# A minibinder on the helices and strands of an Aquimarina DUF4252 protein

The binder covered a largely hydrophobic surface of a DUF4252 domain-containing protein from Aquimarina, where helices meet a set of strands and polar loops form the rim. The binder, 71 residues long, brought a helix, several strands and their loops to this surface.

Target sequence: MASFLLLISCGKEVKTKKETPSGVDPSKFEITSEEGDYTAEDLETALNEAFNDNIEMEIDETVFVVDNAINKENEEKTAGIMKMLASDSYEEFKRQAEEKPKNQDGRKTLKLEEVEIQGKKVLVEKLLAVNEKGNNVILMMHAFPAGEKTIMVSSYFLEKEESKYLPVIEKSVLSAKLKE

Starting binder: NDDDEEKIAKLRFIAEVIRKKVPSYKPSFDDDGSLVVEFDLDFGDDDETPPVWGFVVDVDEDGKLRFRPKR

Predicted complex (target, then binder):
């Protein structure tokens, strides 16, 4: 009786099984996870690339002292700022913002406008999130073109502290740019 | 279908990494199958909390991660 169960060379083989349905380019994408061990560290690196590494932005670290890896907040956690290289084009971002209901789920759009600052277009969205106990929160989005993608700076602060935090956030927004 | 299952599995792996590294993040999935990552904000007493601030992660047709704001 021959025992030959050795047809199994390794049980840890990662199997990527598919091609995208898009015509001629499915073979162009290489997920590094197939060629090596895809780890939590590799994913954390990818998140850093999306949120930290591709965008330069000056952040006042005397105000935003808490670093949460993806965003930064003040000590009291009543204000925060996050930068992101969003995957949609600027025009798609603008279209989605313009199509969103102005009053939905406890949020009210106070402002949605496109402004030009130093020759670049900036989409500014301001939302009010109401708390009946008087802890109203302002949510801001500043978005501007970055090639076929969008630099997006998202921030929040207590409404009553707007005069303290908005100017600091706006300085960061104006400093934001793609690296290289 | 197998492509959707692979996308979801990848997003689940991402969610687990986020949950382990930053416990204050609250990943979940929306009705479209996108990974929603929300930040736990607490601006007052225990009666009511402010709306959640966060972002969305998808996998595009080419297998790459896409990031969008949560609104």
């Amino acid at each position: 009786m021959a025992s030959f169960l050795l047809l199994i060379s390794c049980g840890k083989e990662v199997k990527t099984k598919k091609e995208t349905p898009s015509g001629v380019d499915p073979s162009k994408f290489e997920i590094t996870s197939e060629e090596g061990d895809y780890t939590a560290e590799d994913l954390e690196t990818a998140l850093n690339e999306a949120f930290n590494d591709n965008i330069e932005m000056e952040i006042d670290e005397t105000v935003f002292v808490v670093d949460n890896a993806i965003n930064k907040e003040n000590e009291e956690k009543t204000a925060g700022i996050m930068k992101m290289l969003a995957s949609d084009s600027y025009e798609e971002f603008k279209r989605q913002a313009e199509e969103k209901p102005k009053n939905q789920d406890g949020r009210k759009t106070l402002k949605l406008e496109e402004v030009e600052i130093q020759g670049k277009k900036v989409l500014v969205e301001k939302l009010l999130a109401v708390n009946e106990k008087g802890n109203n929160v302002i949510l801001m989005m500043h978005a501007f073109p970055a090639g076929e993608k969008t630099i997006m700076v998202s921030s929040y602060f207590l409404e009553k502290e707007e005069s303290k935090y908005l100017p600091v956030i706006e300085k960061s927004v104006l400093s934001a740019k793609l690296k290289e | 279908n197998d492509d959707d299952e692979e996308k979801i599995a990848k997003l689940r792996f991402i969610a687990e990494v986020i949950r382990k590294k930053v416990p204050s993040y609250k990943p979940s999935f929306d009705d479209d199958g996108s990974l929603v990552v929300e930040f736990d904000l607490d601006f007052g007493d225990d009666d009511e909390t402010p709306p959640v601030w966060g972002f969305v992660v998808d996998v595009d047709e080419d297998g790459k991660l896409r990031f969008r704001p949560k609104r």

Nothing was measured in a lab: structures and outcomes alike were computed predictions. Each mutant was built on the running best, initially the starting binder, and compared with it.

## The central strand and the periphery

The first mutant combined E6D with F55S. Binder E6 had no steady target contact, while F55, on the third strand, lay against target F51, I70 and M84. Predicted binding was greatly reduced, and the binder could no longer be placed with confidence. Losing an aromatic ring from a hydrophobic cluster was the likely cause, though the edits were not separated.

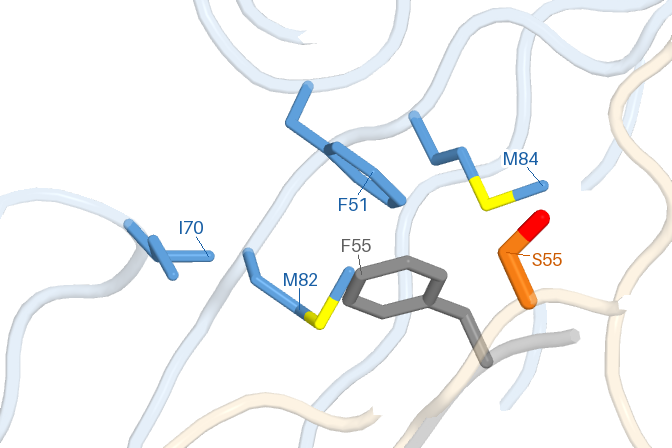
F55S with target F51, I70, M82 and M84, showing the old side chain in gray, the new one in orange and target residues in blue. In every panel, a dashed line is a polar contact in that particular model; the discussion ignores those that don't recur across predictions.

D2G removed an acidic side chain near the binder's N terminus that had no regular partner on the target. Predicted binding was unchanged. The glycine found no partner either, although the pose shifted and binder K10 gained a salt bridge to target D37. The edit was not kept.

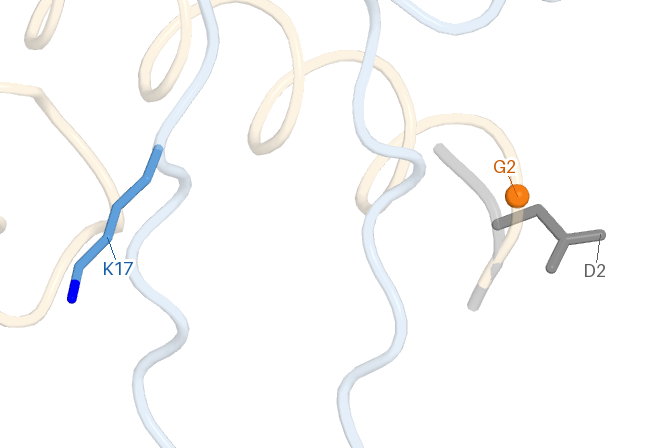
D2G, shown with target K17.

E61H and R66N came together. Binder E61 made no lasting contact, whereas R66 rested on target S87 and formed a salt bridge with D88. The pair was predicted to be harmless but was not retained. N66 hydrogen-bonded to target S87 in a shifted pose, suggesting that the salt bridge was dispensable or replaceable.

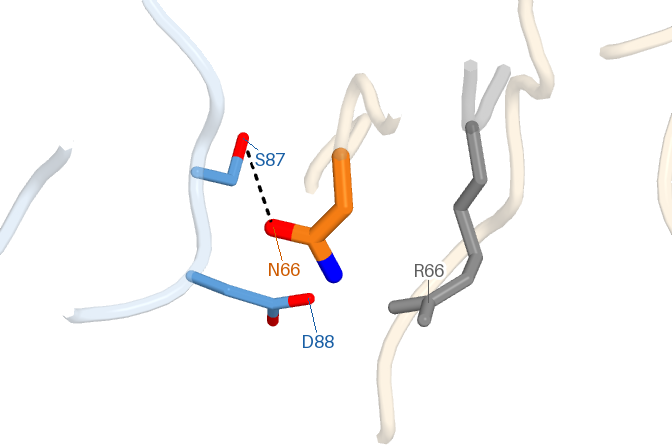
R66N beside target S87 and D88.

## The helix and the polar rim

I14E and I18Y replaced two binder helix residues that touched target L43 and L47, respectively. This mutant was a far poorer predicted binder, with no reliable placement on the target. A carboxylate against leucine, a bulky tyrosine in a tight space, or both could have disrupted the packing.

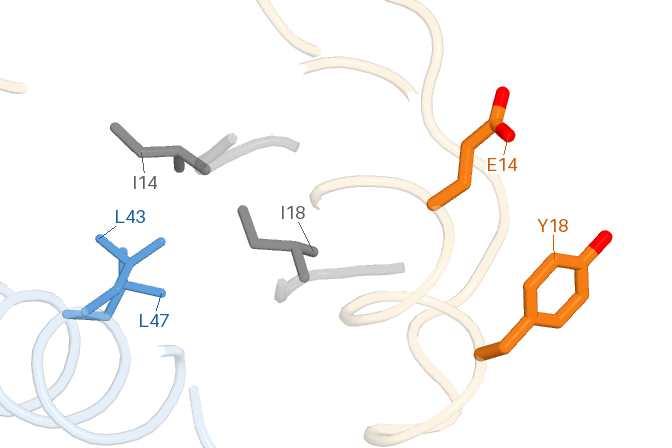
I14E and I18Y laid onto the earlier design's pose, with target L43 and L47.

D47E lengthened an acidic binder loop residue that had no consistent target contact. Predicted binding stayed about the same. The pose moved, but the glutamate also went unpaired, so its extra reach apparently offered nothing. The starting binder remained the running best.

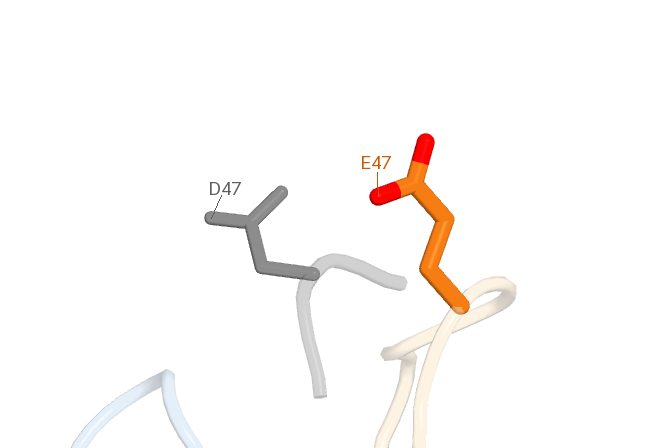
D47E with the old binder laid onto the new pose and no target residue near enough to draw.

F39K put a lysine on the binder's second strand, where phenylalanine had leaned on target M82. Predicted binding was greatly improved, and this mutant became the running best. The binder shifted, and K39 formed a salt bridge with target E73. The gain could have come from the new charge pair or from removing a ring that hindered seating.

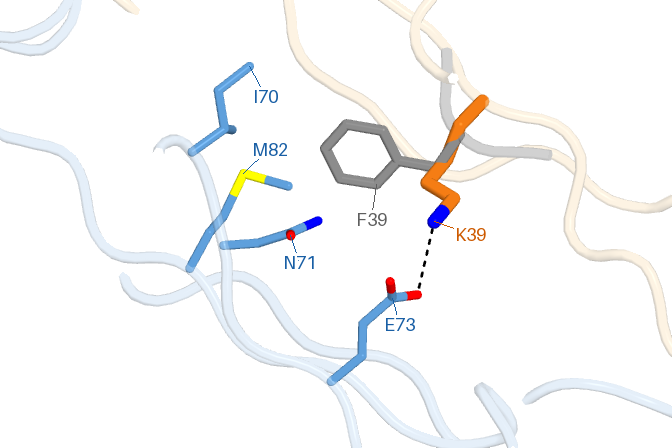
F39K among target I70, N71, E73 and M82.

F13I was paired with R71D. In the new pose, binder F13 touched target F29, I31 and A46, while R71 touched target A97 and K100 and paired with E125. Together the edits were predicted to be harmless, and neither was carried forward. I13 met target A40 and L43, and D71 stayed against K100. The terminal salt bridge seemed unnecessary, unless the two effects cancelled.

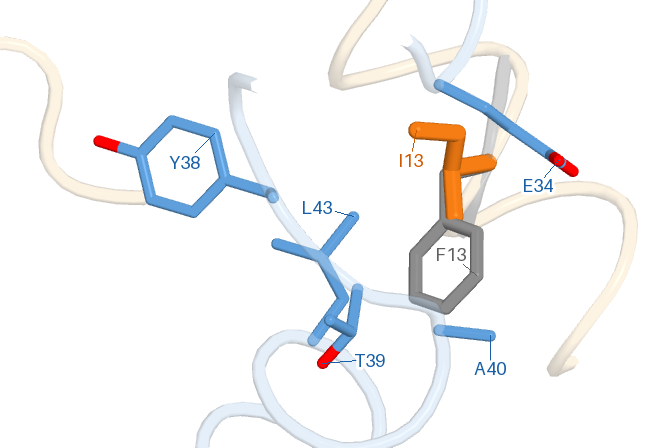
F13I with target E34, Y38, T39, A40 and L43, the old binder laid onto the new pose.

## Helix against helix

I14F enlarged a binder helix residue that only grazed target A50. The result was a better predicted binder and the new running best. F14 packed against target L43 and L47, so the larger nonpolar side chain probably filled space that isoleucine had left open.

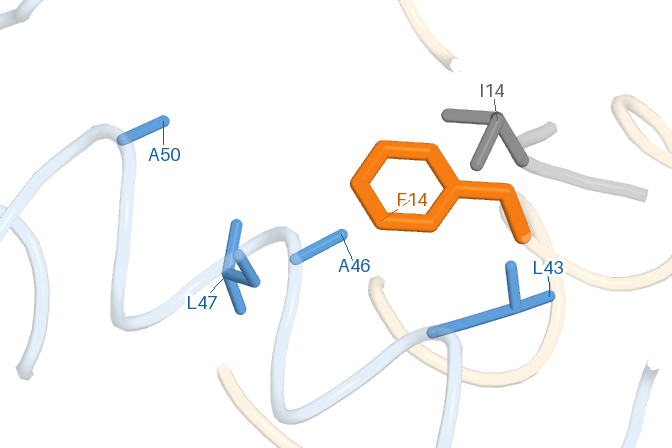
I14F facing target L43, A46, L47 and A50.

The next mutant carried F13A and V52T. Binder F13 now lay on target Y38, T39 and L43, and V52 made a backbone hydrogen bond to target R107. Predicted binding improved, and both edits joined the running best. A13 just brushed target L43, while T52 kept the backbone bond. These contacts did not explain the gain, and neither edit could be credited alone.

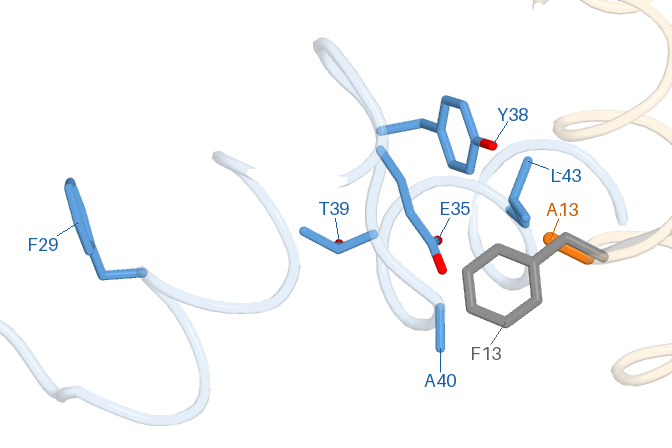
F13A with target F29, E35, Y38, T39, A40 and L43.

K10I removed the charge from a binder helix residue resting on target Y38. The edit was predicted to be harmless and was left behind. Isoleucine touched the same tyrosine, suggesting that either side chain supplied enough hydrocarbon for this contact.

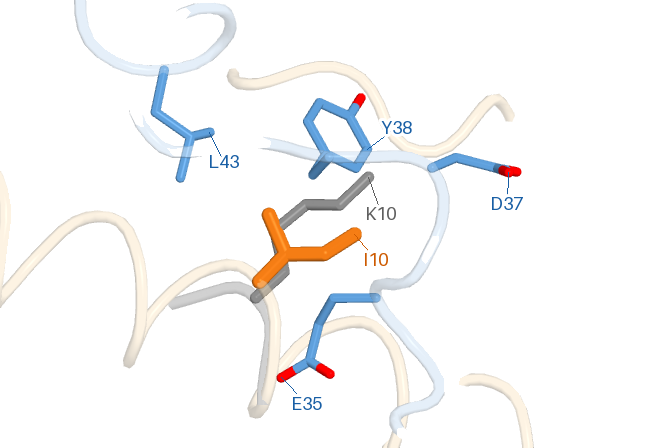
K10I near target E35, D37, Y38 and L43.

F14Y added a hydroxyl to the binder ring lying against target L43 and L47. Predicted binding was reduced, so F14 stayed. Tyrosine reached both leucines too, but its hydroxyl probably paid a price for shedding water in such nonpolar surroundings.

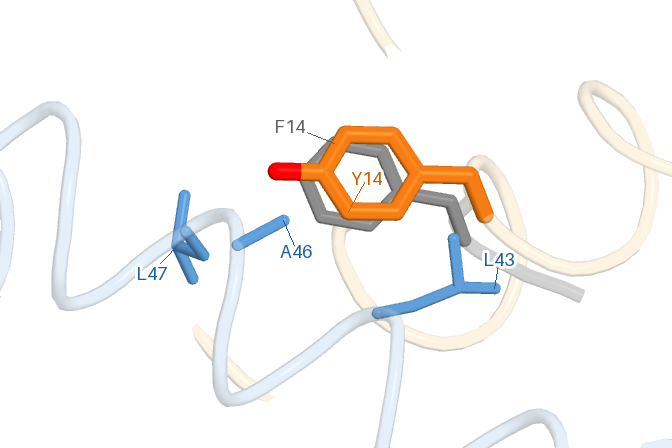
F14Y against target L43, A46 and L47.

## The acidic loop and the second strand

D47T changed a binder loop aspartate that by now hydrogen-bonded to target N131. Predicted binding was unchanged, and so was the running best. Threonine bonded to target E132 instead, apparently an even trade of polar contacts.

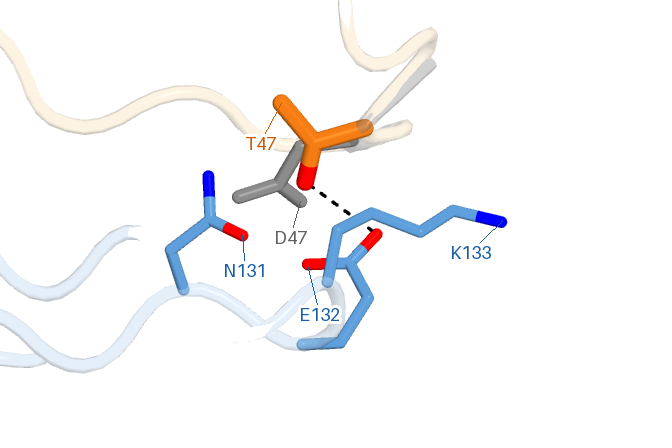
D47T beside target N131, E132 and K133.

D47S replaced the same aspartate, the partner of target N131, with a smaller side chain. It too was predicted to be harmless and was not adopted. Serine bonded to target E132, as did binder T49 and the backbone of E48. Such bonds probably add little on an exposed loop, where water competes for them.

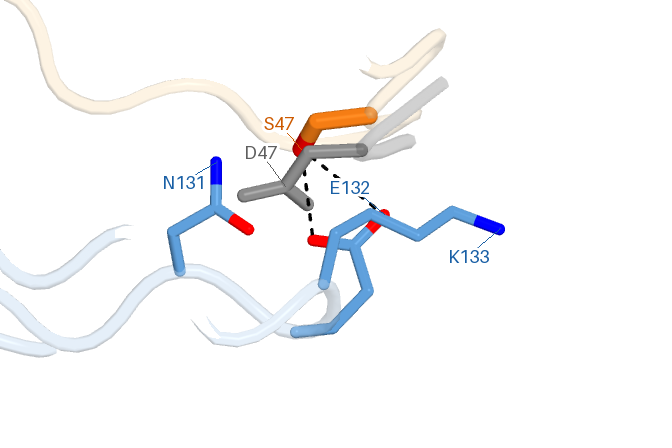
D47S with target N131, E132 and K133.

F43Y added a hydroxyl to a binder loop ring nestled among target T78, N135, V137 and L158. The mutant was neither a better nor a poorer predicted binder, and F43 stayed. Tyrosine preserved those contacts and hydrogen-bonded to the backbone of target K77. Unlike at binder position 14, the hydroxyl found a partner, which may have offset its cost.

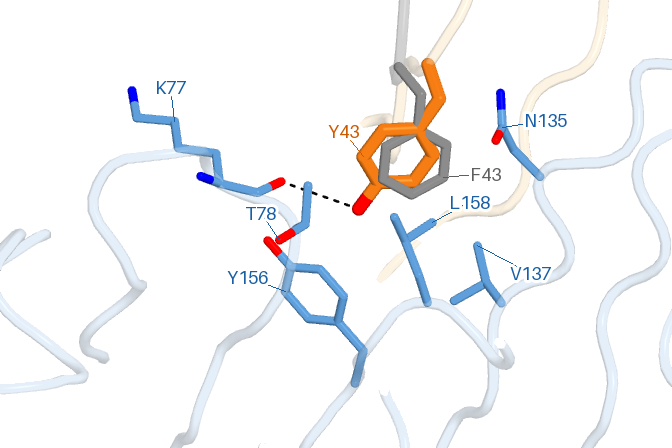
F43Y among target K77, T78, N135, V137, Y156 and L158.

K39V exchanged the binder lysine paired with target E73 for a short, branched side chain. Predicted binding was essentially unchanged, although valine made no steady target contact. The earlier gain from F39K therefore probably owed more to losing phenylalanine than to forming the salt bridge. The running best kept K39.

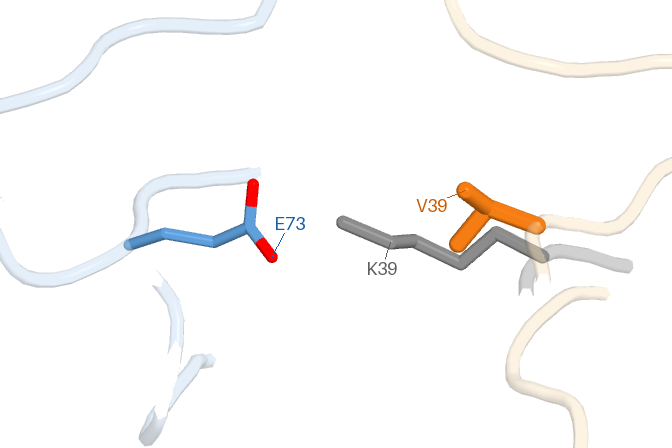
K39V, shown with target E73.

V22I and L41I altered binder loop residues touching target I70 and Y156, respectively. The pair was predicted to be harmless but was not taken forward. Both contacts survived, and I41 also reached target V137, so similar aliphatic side chains seemed interchangeable here.

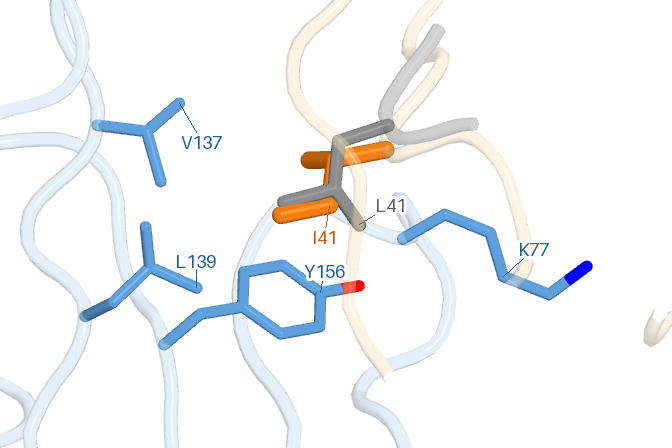
L41I near target K77, V137, L139 and Y156.

## The fourth strand and the helix flank

R66S came with F67L. Binder R66 touched target S87 and paired with D88, while F67 lay on target A50, F51 and M84 and made backbone hydrogen bonds with S87. The combination was predicted to be harmful and was dropped. In a shifted pose, S66 scarcely reached target S87, L67 lost the backbone bonds, and both L67 and binder F55 lost target M84. Since R66N had been tolerated earlier, F67L was the likelier cause, though it was not tested alone.

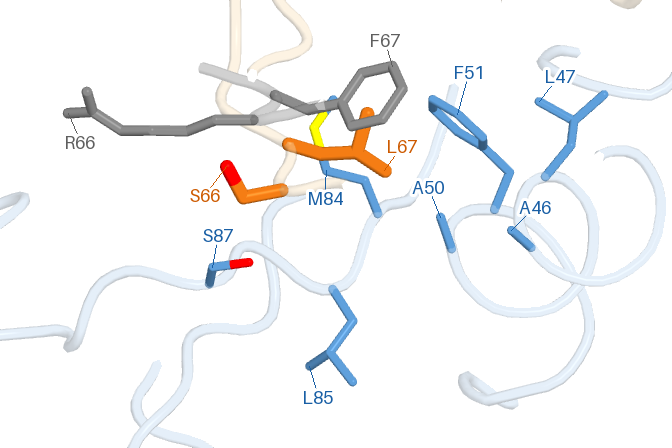
R66S and F67L with target A46, L47, A50, F51, M84, L85 and S87.

K10Y and A13M added bulk to the binder helix, where K10 rested on target Y38 and A13 skimmed L43. Predicted binding was unchanged, and neither edit was kept. Both new side chains met target L43, and M13 also touched T39. The added packing brought no evident benefit, but position 13 apparently did not have to be small.

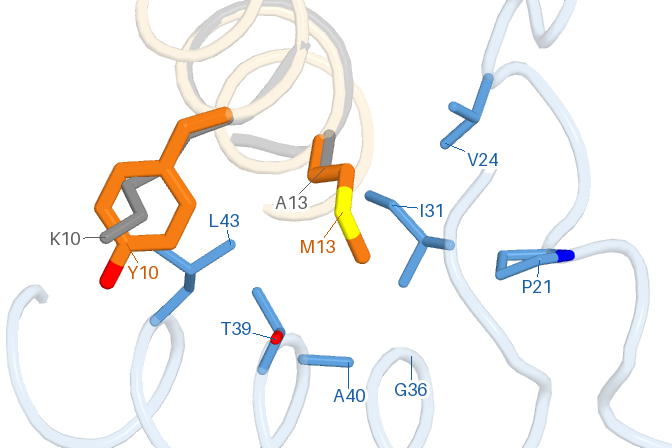
K10Y and A13M with target P21, V24, I31, G36, T39, A40 and L43.

## The interface as a whole

The best design overall carried F13A, I14F, F39K and V52T, and it was a far better predicted binder than the start.

Final binder: NDDDEEKIAKLRAFAEVIRKKVPSYKPSFDDDGSLVVEKDLDFGDDDETPPTWGFVVDVDEDGKLRFRPKR

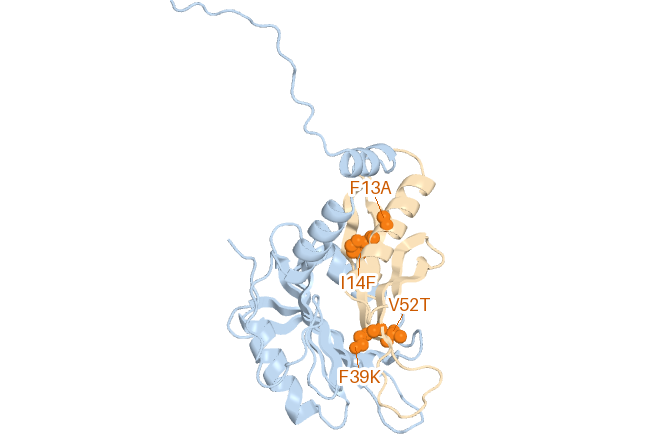
The final complex, with the target in pale blue, the binder in pale orange and side chains that differ from the start as orange spheres.

The predictions favored a binder that laid aromatic rings on the target's hydrophobic surface: F14 on target L43 and L47, F55 on F51, I70 and M84, and F67 on A50, F51 and M84, with its backbone paired to S87. Only position 14 among these was tested alone, and there phenylalanine outranked isoleucine and tyrosine. Binder W53 spread across the target strands around M82 and Y156 but was never varied, while position 43 accepted either phenylalanine or tyrosine.

At binder position 39, the predictions favored lysine over phenylalanine, and valine served about as well as lysine. They favored A13 and T52 as a pair, and tolerated varied side chains at binder positions 10, 13 and 47. They argued against polar groups facing the target's helix leucines, a bulky ring at binder position 39 and, less certainly, smaller residues at 55 and 67. Extra hydrogen bonds around the rim brought no predicted gain.